# Mutating a minibinder against a HAD-IB family hydrolase

Our target is a HAD-IB family hydrolase from Chloroflexota, possibly one domain of it.

Target sequence: MEIVASDLDGTISAGHVWQALRAYLIEHGYEVEFKKFNRKFIPEYILVKLGLRNEMAFKERWLLGLLTLYAGFTEAEFAEVAEWVIAKEVWPKRRQVVIDELHAHQDNGRSVIIVTGVFQPILDNLAARLGFEAVGTEIVFENGRFTGQASMPFNIGQRKVATLRQRFGEDVALFAAYGDTELDEFMLAMSEHPVAVSPQPKLRNIAEERGWRILE

Starting binder sequence: SYKPGPDASPEQWRDFYRKAPEFIADLEKNPTDEHEQNWLDFLAGEDSPKSTTNLRLQETFGQ

In silico complex, binder last:
């Protein structure tokens, strides 16, 4: 079975799930809570800008903190958030050229999987619309209510490779892979046909140096 | 990055560590919507060297 992997944010869609998660809170009565949360990160943000803190670790802590603002939501309430997020941010900004290529891979008998840092319930909504398998970042519900916690580190970067190996075996090889940032470099490097989708500058440089296809 | 380089003098490091907590404290005391938007843009990968926050950083820690 030939396997095709793709990122979501910036790849399948130009939208960013965290922006819609923020917007949902502001528009649904949680603006004070969001601003209070956001202001607690001012010291770390400045430390990052000064070169004293790791940028990716800061972004991960911020995203996990944003998720905590949803603590106590039932599964049904979070599914409504997921629908809102996909409808408002992800679906309107979808990159049809990428989706068409992924469907063409399926038509040629290949398995398509979305591998992304996006929280799993949100990802499940999009995956159902597109007909793909999808693995993101799992979150924890206890007694029917969201704990505010992810059960794992974000499924980004090298972790995506581990995810693919866990799903398909240690020797997994990809027929194709799609991504838009340097965080996808490791997943793209696993594939016979890597595709840099509207890549950000760092990935564009990598793609040009290594002869990877660039899809605009 | 505004952190002094590996060849920086002790005086450059002392100046940097004096200014950094003052900058943070001022921003915490005087948060504005513009500064908040600047760092949301940073989170989105859309950071601009001409943003208000980056211009203040350059003025305080530049060269």

Every structure and every effect on binding here comes from computation, not from experiment.

## 1. F16Y

We begin in the binder's first helix with F16Y, where Phe16 rests against the target's Leu50 and Leu52. The variant is a poorer predicted binder, so the starting sequence remains our working design.

Tyr16 keeps both leucines and adds a hydrogen bond to the Leu50 backbone. Elsewhere, salt bridges shift and the binder's Trp39 loses the target's Phe41. Perhaps the new bond cannot repay the cost of putting a hydroxyl in greasy surroundings.

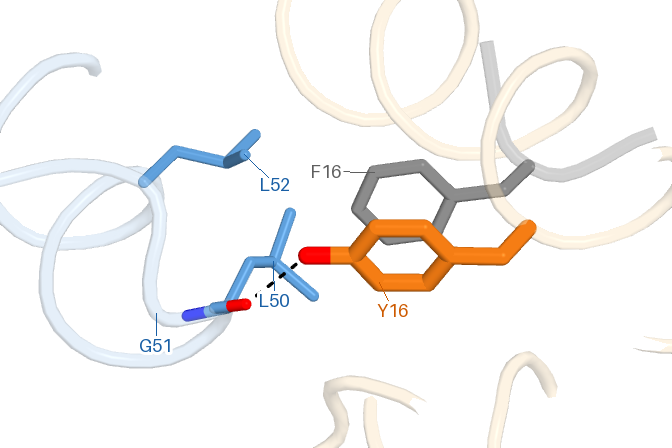
F16Y beside the target's Leu50, Gly51 and Leu52, with the old side chain gray, the new one orange and the target blue. These views use one predicted model apiece and draw its polar contacts as dashes; the discussion ignores those that don't recur across predictions.

## 2. L40F

Now to the second helix and L40F. The binder's Leu40 lies against the target's Arg22. Predicted affinity hardly moves, and we keep leucine.

The ring reaches the target's Trp18, Phe34 and Asn38 as well as Arg22. But the binder's Asp33 loses its salt bridge to Lys35, and its Leu43 loses Phe58, so gains and losses may cancel.

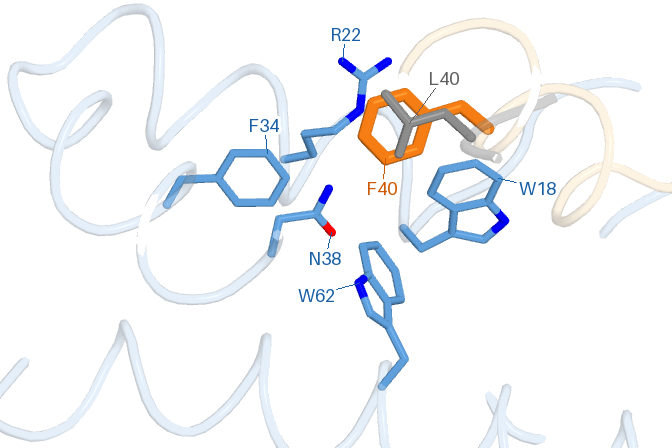
L40F with the target's Trp18, Arg22, Phe34, Asn38 and Trp62.

## 3. E28Q

E28Q removes a charge from the first helix, where Glu28 touches the target's Ile42 and Pro43. The prediction is essentially unchanged, and glutamate stays.

Glutamine makes the same contacts. This hydrophobic patch probably uses the side chain's carbon stem, which both residues share.

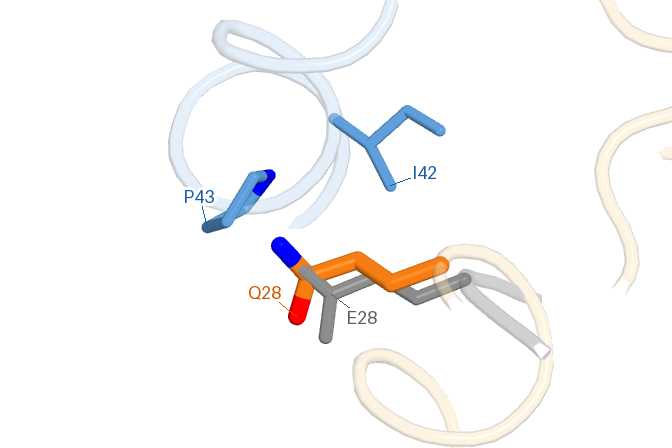
E28Q next to the target's Ile42 and Pro43.

## 4. E36A

What about the charge on Glu36? It forms a salt bridge from the second helix to the target's Lys35, and E36A trims it to a methyl group. Predicted affinity falls sharply, and we discard the mutation.

The model can no longer place the binder with confidence. Glutamate may help orient this helix against a positively charged patch, but without a reliable structure we cannot blame the salt bridge alone.

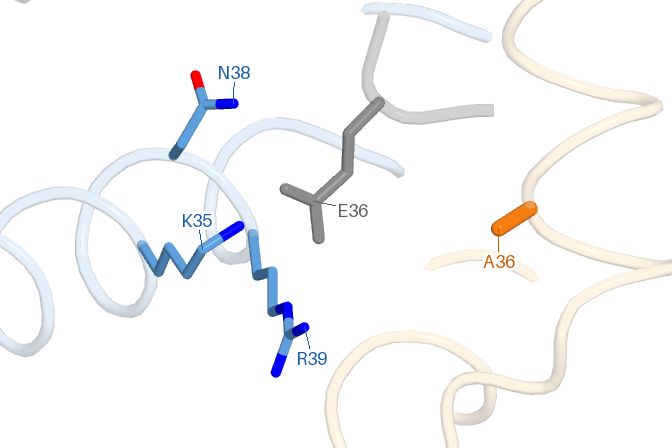
E36A laid onto the working design's pose, with the target's Lys35, Asn38 and Arg39.

## 5. N54Y

In the third helix, N54Y replaces an asparagine that hydrogen-bonds to the target's Lys49. This is a much poorer predicted binder, so Asn54 stays.

Tyrosine finds no lasting contact with the target, and the binder's Glu28 slips off Ile42. A short polar side chain seems well placed to meet the lysine, while a long ring is not.

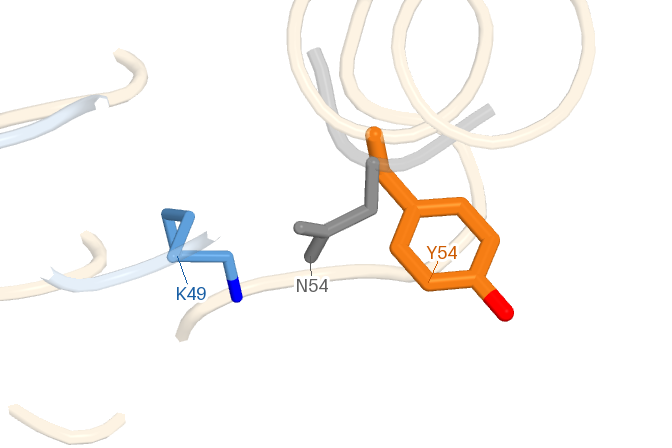
N54Y near the target's Lys49.

## 6. W39F

W39F shrinks an aromatic in the second helix. The binder's Trp39 sits among the target's Asn38, Phe41, Tyr45, Phe58 and Trp62. Predicted affinity rises, and this variant becomes the working design.

Phe39 keeps all those neighbors and adds Ile42, so the smaller ring may fit this largely aromatic pocket more comfortably. The gain comes even though the binder's Glu28 loses Ile42, its Leu43 loses Phe58, and its Glu36 loses Lys35. That salt bridge, then, is not always needed.

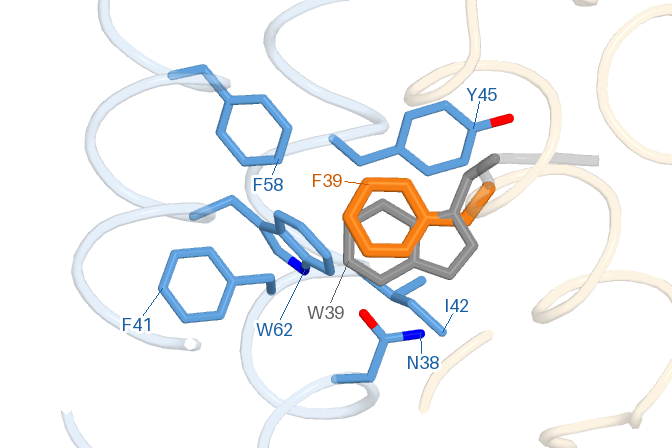
W39F among the target's Asn38, Phe41, Ile42, Tyr45, Phe58 and Trp62.

## 7. L57F

Back in the third helix, L57F enlarges a leucine that leans on the target's Lys49. We get a far poorer predicted binder and leave the mutation behind.

Phe57 touches Ile46 and Leu50 along with Lys49, and the binder's Glu36 regains its salt bridge, while its Leu27 loses Ile42. These contacts do not explain so large a drop, though the ring might disturb how the helices sit together.

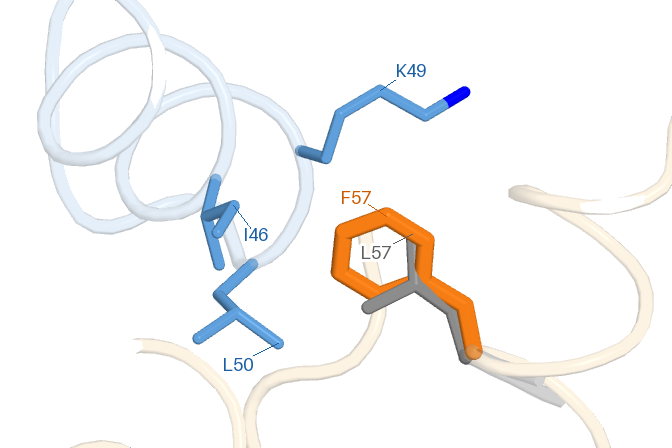
L57F with the target's Ile46, Lys49 and Leu50.

## 8. S1D

S1D puts an acid at the binder's N-terminus, where Ser1 only grazes the target's Lys49, Leu50 and Gly51. Predicted affinity holds steady, and we stay with serine.

Aspartate is just as loosely engaged and forms no salt bridge with the lysine. The chain end is probably too mobile to hold a charge in place.

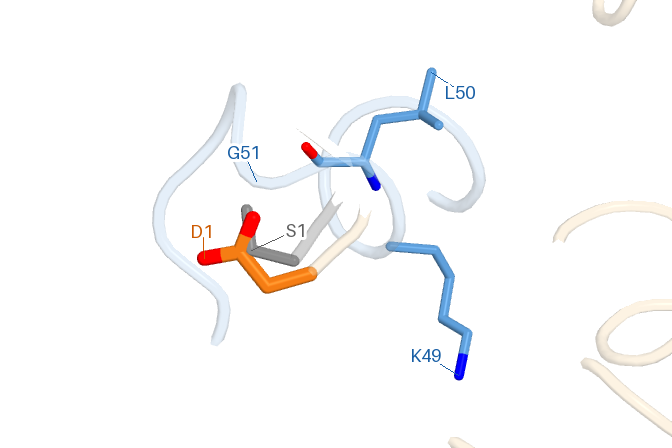
S1D near the target's Lys49, Leu50 and Gly51.

## 9. F61M

Near the binder's other end, Phe61 presses against the target's Leu50, and F61M exchanges its ring for a flexible chain. Down goes predicted affinity, by a wide margin, so we keep Phe61.

No dependable binding position emerges. Methionine is hydrophobic too, which suggests that the ring's shape and rigidity matter, either for covering Leu50 or for supporting the binder's fold.

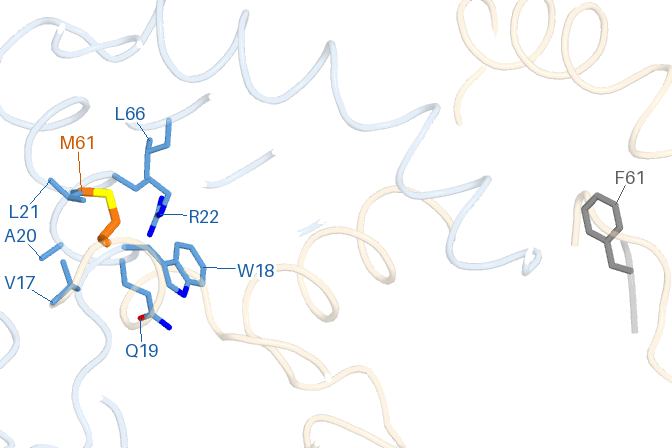
F61M laid onto the working design's pose, with target residues including Trp18, Leu21, Arg22 and Leu66.

## 10. L57K

We return to the binder's Leu57, still against the target's Lys49, with L57K. The result is a far poorer predicted binder, and leucine stays again.

The variant's placement on the target is uncertain. Repulsion between the lysines is plausible, but uncharged phenylalanine also fared badly. Taken together, they suggest this position needs both leucine's size and its nonpolar character.

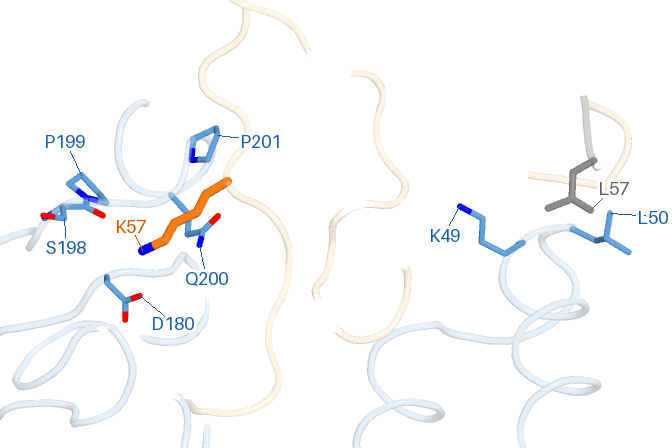
L57K laid onto the working design's pose, with target residues including Lys49 and Leu50.

## 11. P31W

P31W lies in the loop between the first two helices. Pro31 touched the target's Arg39 at the start, but has no consistent partner in the working design. The variant is a better predicted binder, and we carry it forward together with W39F.

Trp31 lies against the target's Arg39, Ile42 and Tyr45, probably covering surface that proline cannot reach. The binder's Glu28 recovers Ile42, and its Glu36 now bonds to both Lys35 and Asn38, although Phe39 loses the target's Phe41. Some of the benefit may therefore be indirect.

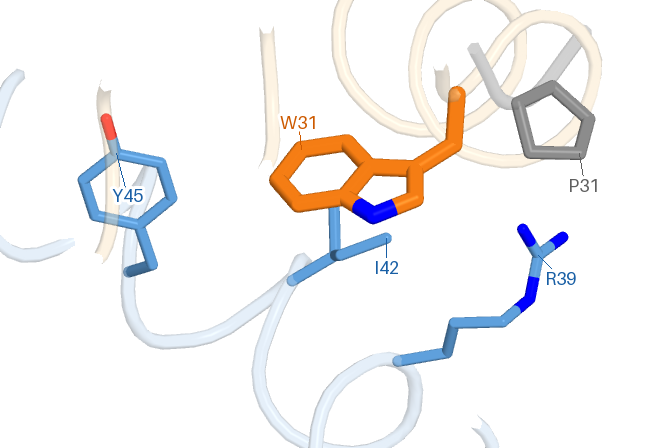
P31W with the target's Arg39, Ile42 and Tyr45.

## 12. F42Y

F42Y adds a hydroxyl in the second helix. The binder's Phe42 nestles among the target's Tyr45, Val48, Lys49, Glu55, Phe58 and Lys59, and its backbone hydrogen-bonds to Lys59. Predicted affinity stays about level, so we retain phenylalanine.

Tyrosine gains a hydrogen bond to Glu55, gives up Val48 and keeps the rest. It looks like an even trade, with the shared ring doing most of the work.

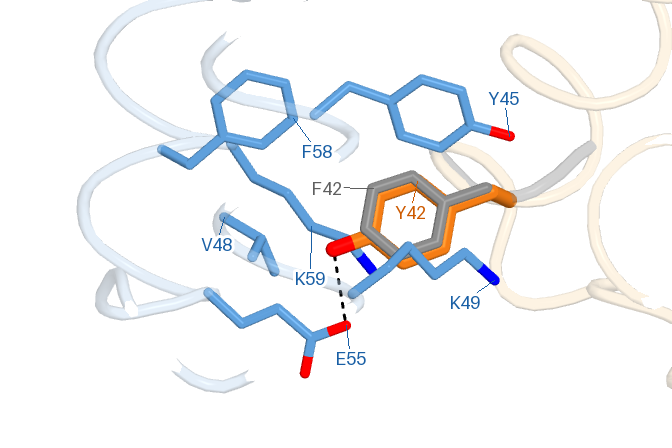
F42Y among the target's Tyr45, Val48, Lys49, Glu55, Phe58 and Lys59.

## 13. Y2R

In the binder's opening loop, Y2R replaces a tyrosine that rests on the target's Leu50. This is neither a better nor a poorer predicted binder, and Tyr2 remains.

Arginine still reaches Leu50, though its charge comes close to the target's Lys49, and the binder's Glu36 loses its bond to Asn38. Water around this loop may soften the repulsion.

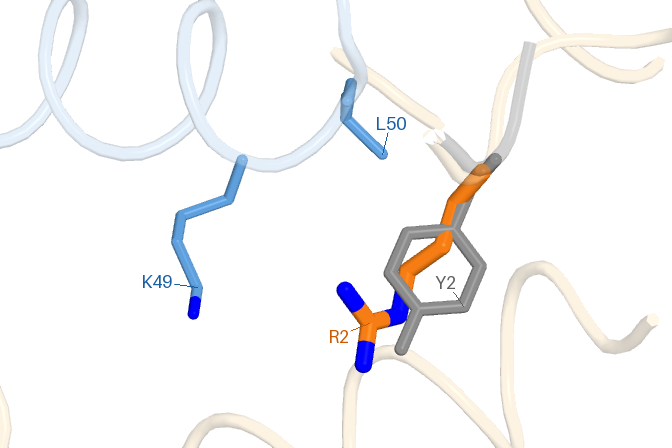
Y2R beside the target's Lys49 and Leu50.

## 14. F23W

F23W enlarges a ring in the first helix, where Phe23 contacts the target's Ile46. Predicted affinity falls steeply, and we keep the working design.

Trp23 meets Leu50 instead, and the whole binder shifts. Its Lys3 loses a backbone hydrogen bond to Leu50, Leu27 leaves Ile42, and Trp31 leaves the target's Arg39. The indole is probably too bulky to fit without displacing its surroundings.

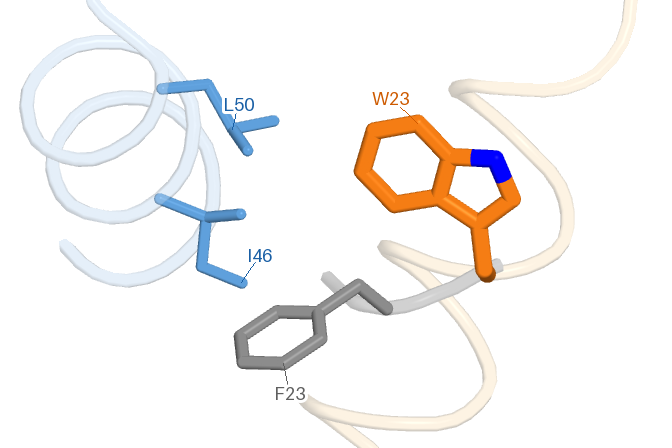
F23W with the target's Ile46 and Leu50.

## 15. L27I

One helical turn along, the binder's Leu27 spans the target's Ile42 and Ile46, and L27I moves its branch toward the backbone. There is little change in predicted affinity, so leucine stays.

Ile27 holds Ile46 but not Ile42, and the binder's Glu36 loses its bond to Asn38. A similarly sized hydrophobic group on Ile46 appears to be enough.

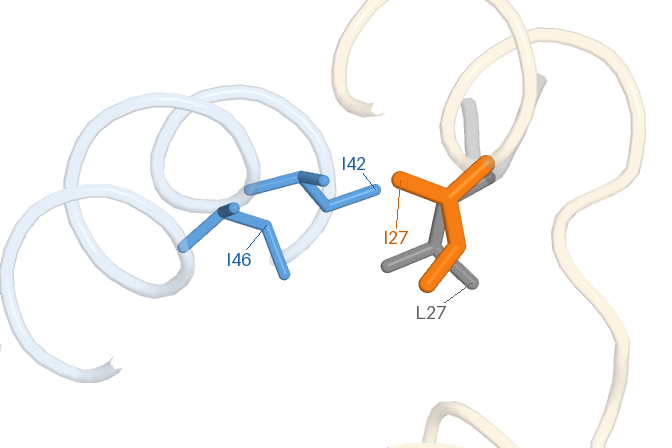
L27I next to the target's Ile42 and Ile46.

## 16. E28K

E28K reverses the charge of the binder's Glu28, which lies on the target's Ile42 and Pro43. The variant is a comparable predicted binder, and we do not adopt it.

Lysine keeps both contacts. Acid, amide and base all serve here, supporting the idea that the stem matters more than the tip.

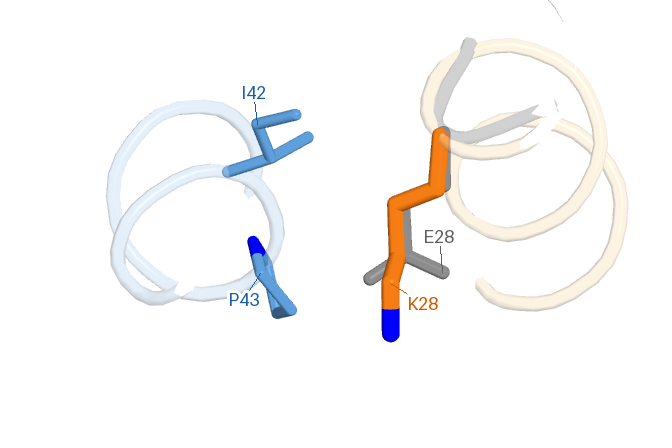
E28K beside the target's Ile42 and Pro43.

## What this target wants

The best design is P31W+W39F, a far better predicted binder than the one we started with.

Final sequence: SYKPGPDASPEQWRDFYRKAPEFIADLEKNWTDEHEQNFLDFLAGEDSPKSTTNLRLQETFGQ

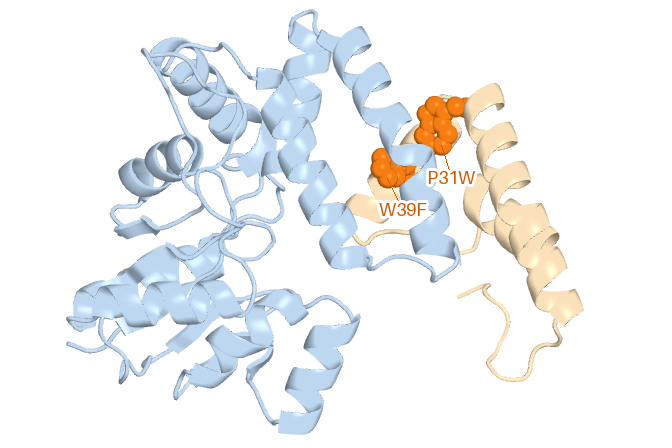
The final complex, with the target pale blue, the binder pale orange and the mutated side chains as orange spheres.

The predictions favor well-fitted hydrophobic side chains along the target's stretch from Ile42 to Leu52 and against its Phe58 and Trp62. On the binder, that means phenylalanine rather than tryptophan at 23 and 39, phenylalanine at 16 and 61, leucine at 57, and tryptophan reaching from loop position 31. Position 42 accepts phenylalanine or tyrosine, and 27 leucine or isoleucine. The binder's Ile24 and Leu43 also line the interface, but go untested.

Among the polar positions, the predictions favor keeping the binder's Glu36, facing Lys35 and Asn38, and its Asn54, facing Lys49. Positions 1, 2, 28 and 40 tolerate the substitutions tried, without benefit.

They disfavor a hydroxyl at 16, extra bulk at 23, 54 or 57, a positive charge at 57, and losing the acid at 36 or the ring at 61. Above all, an added contact does not guarantee higher predicted affinity, so we have to look at what it costs across the rest of the interface.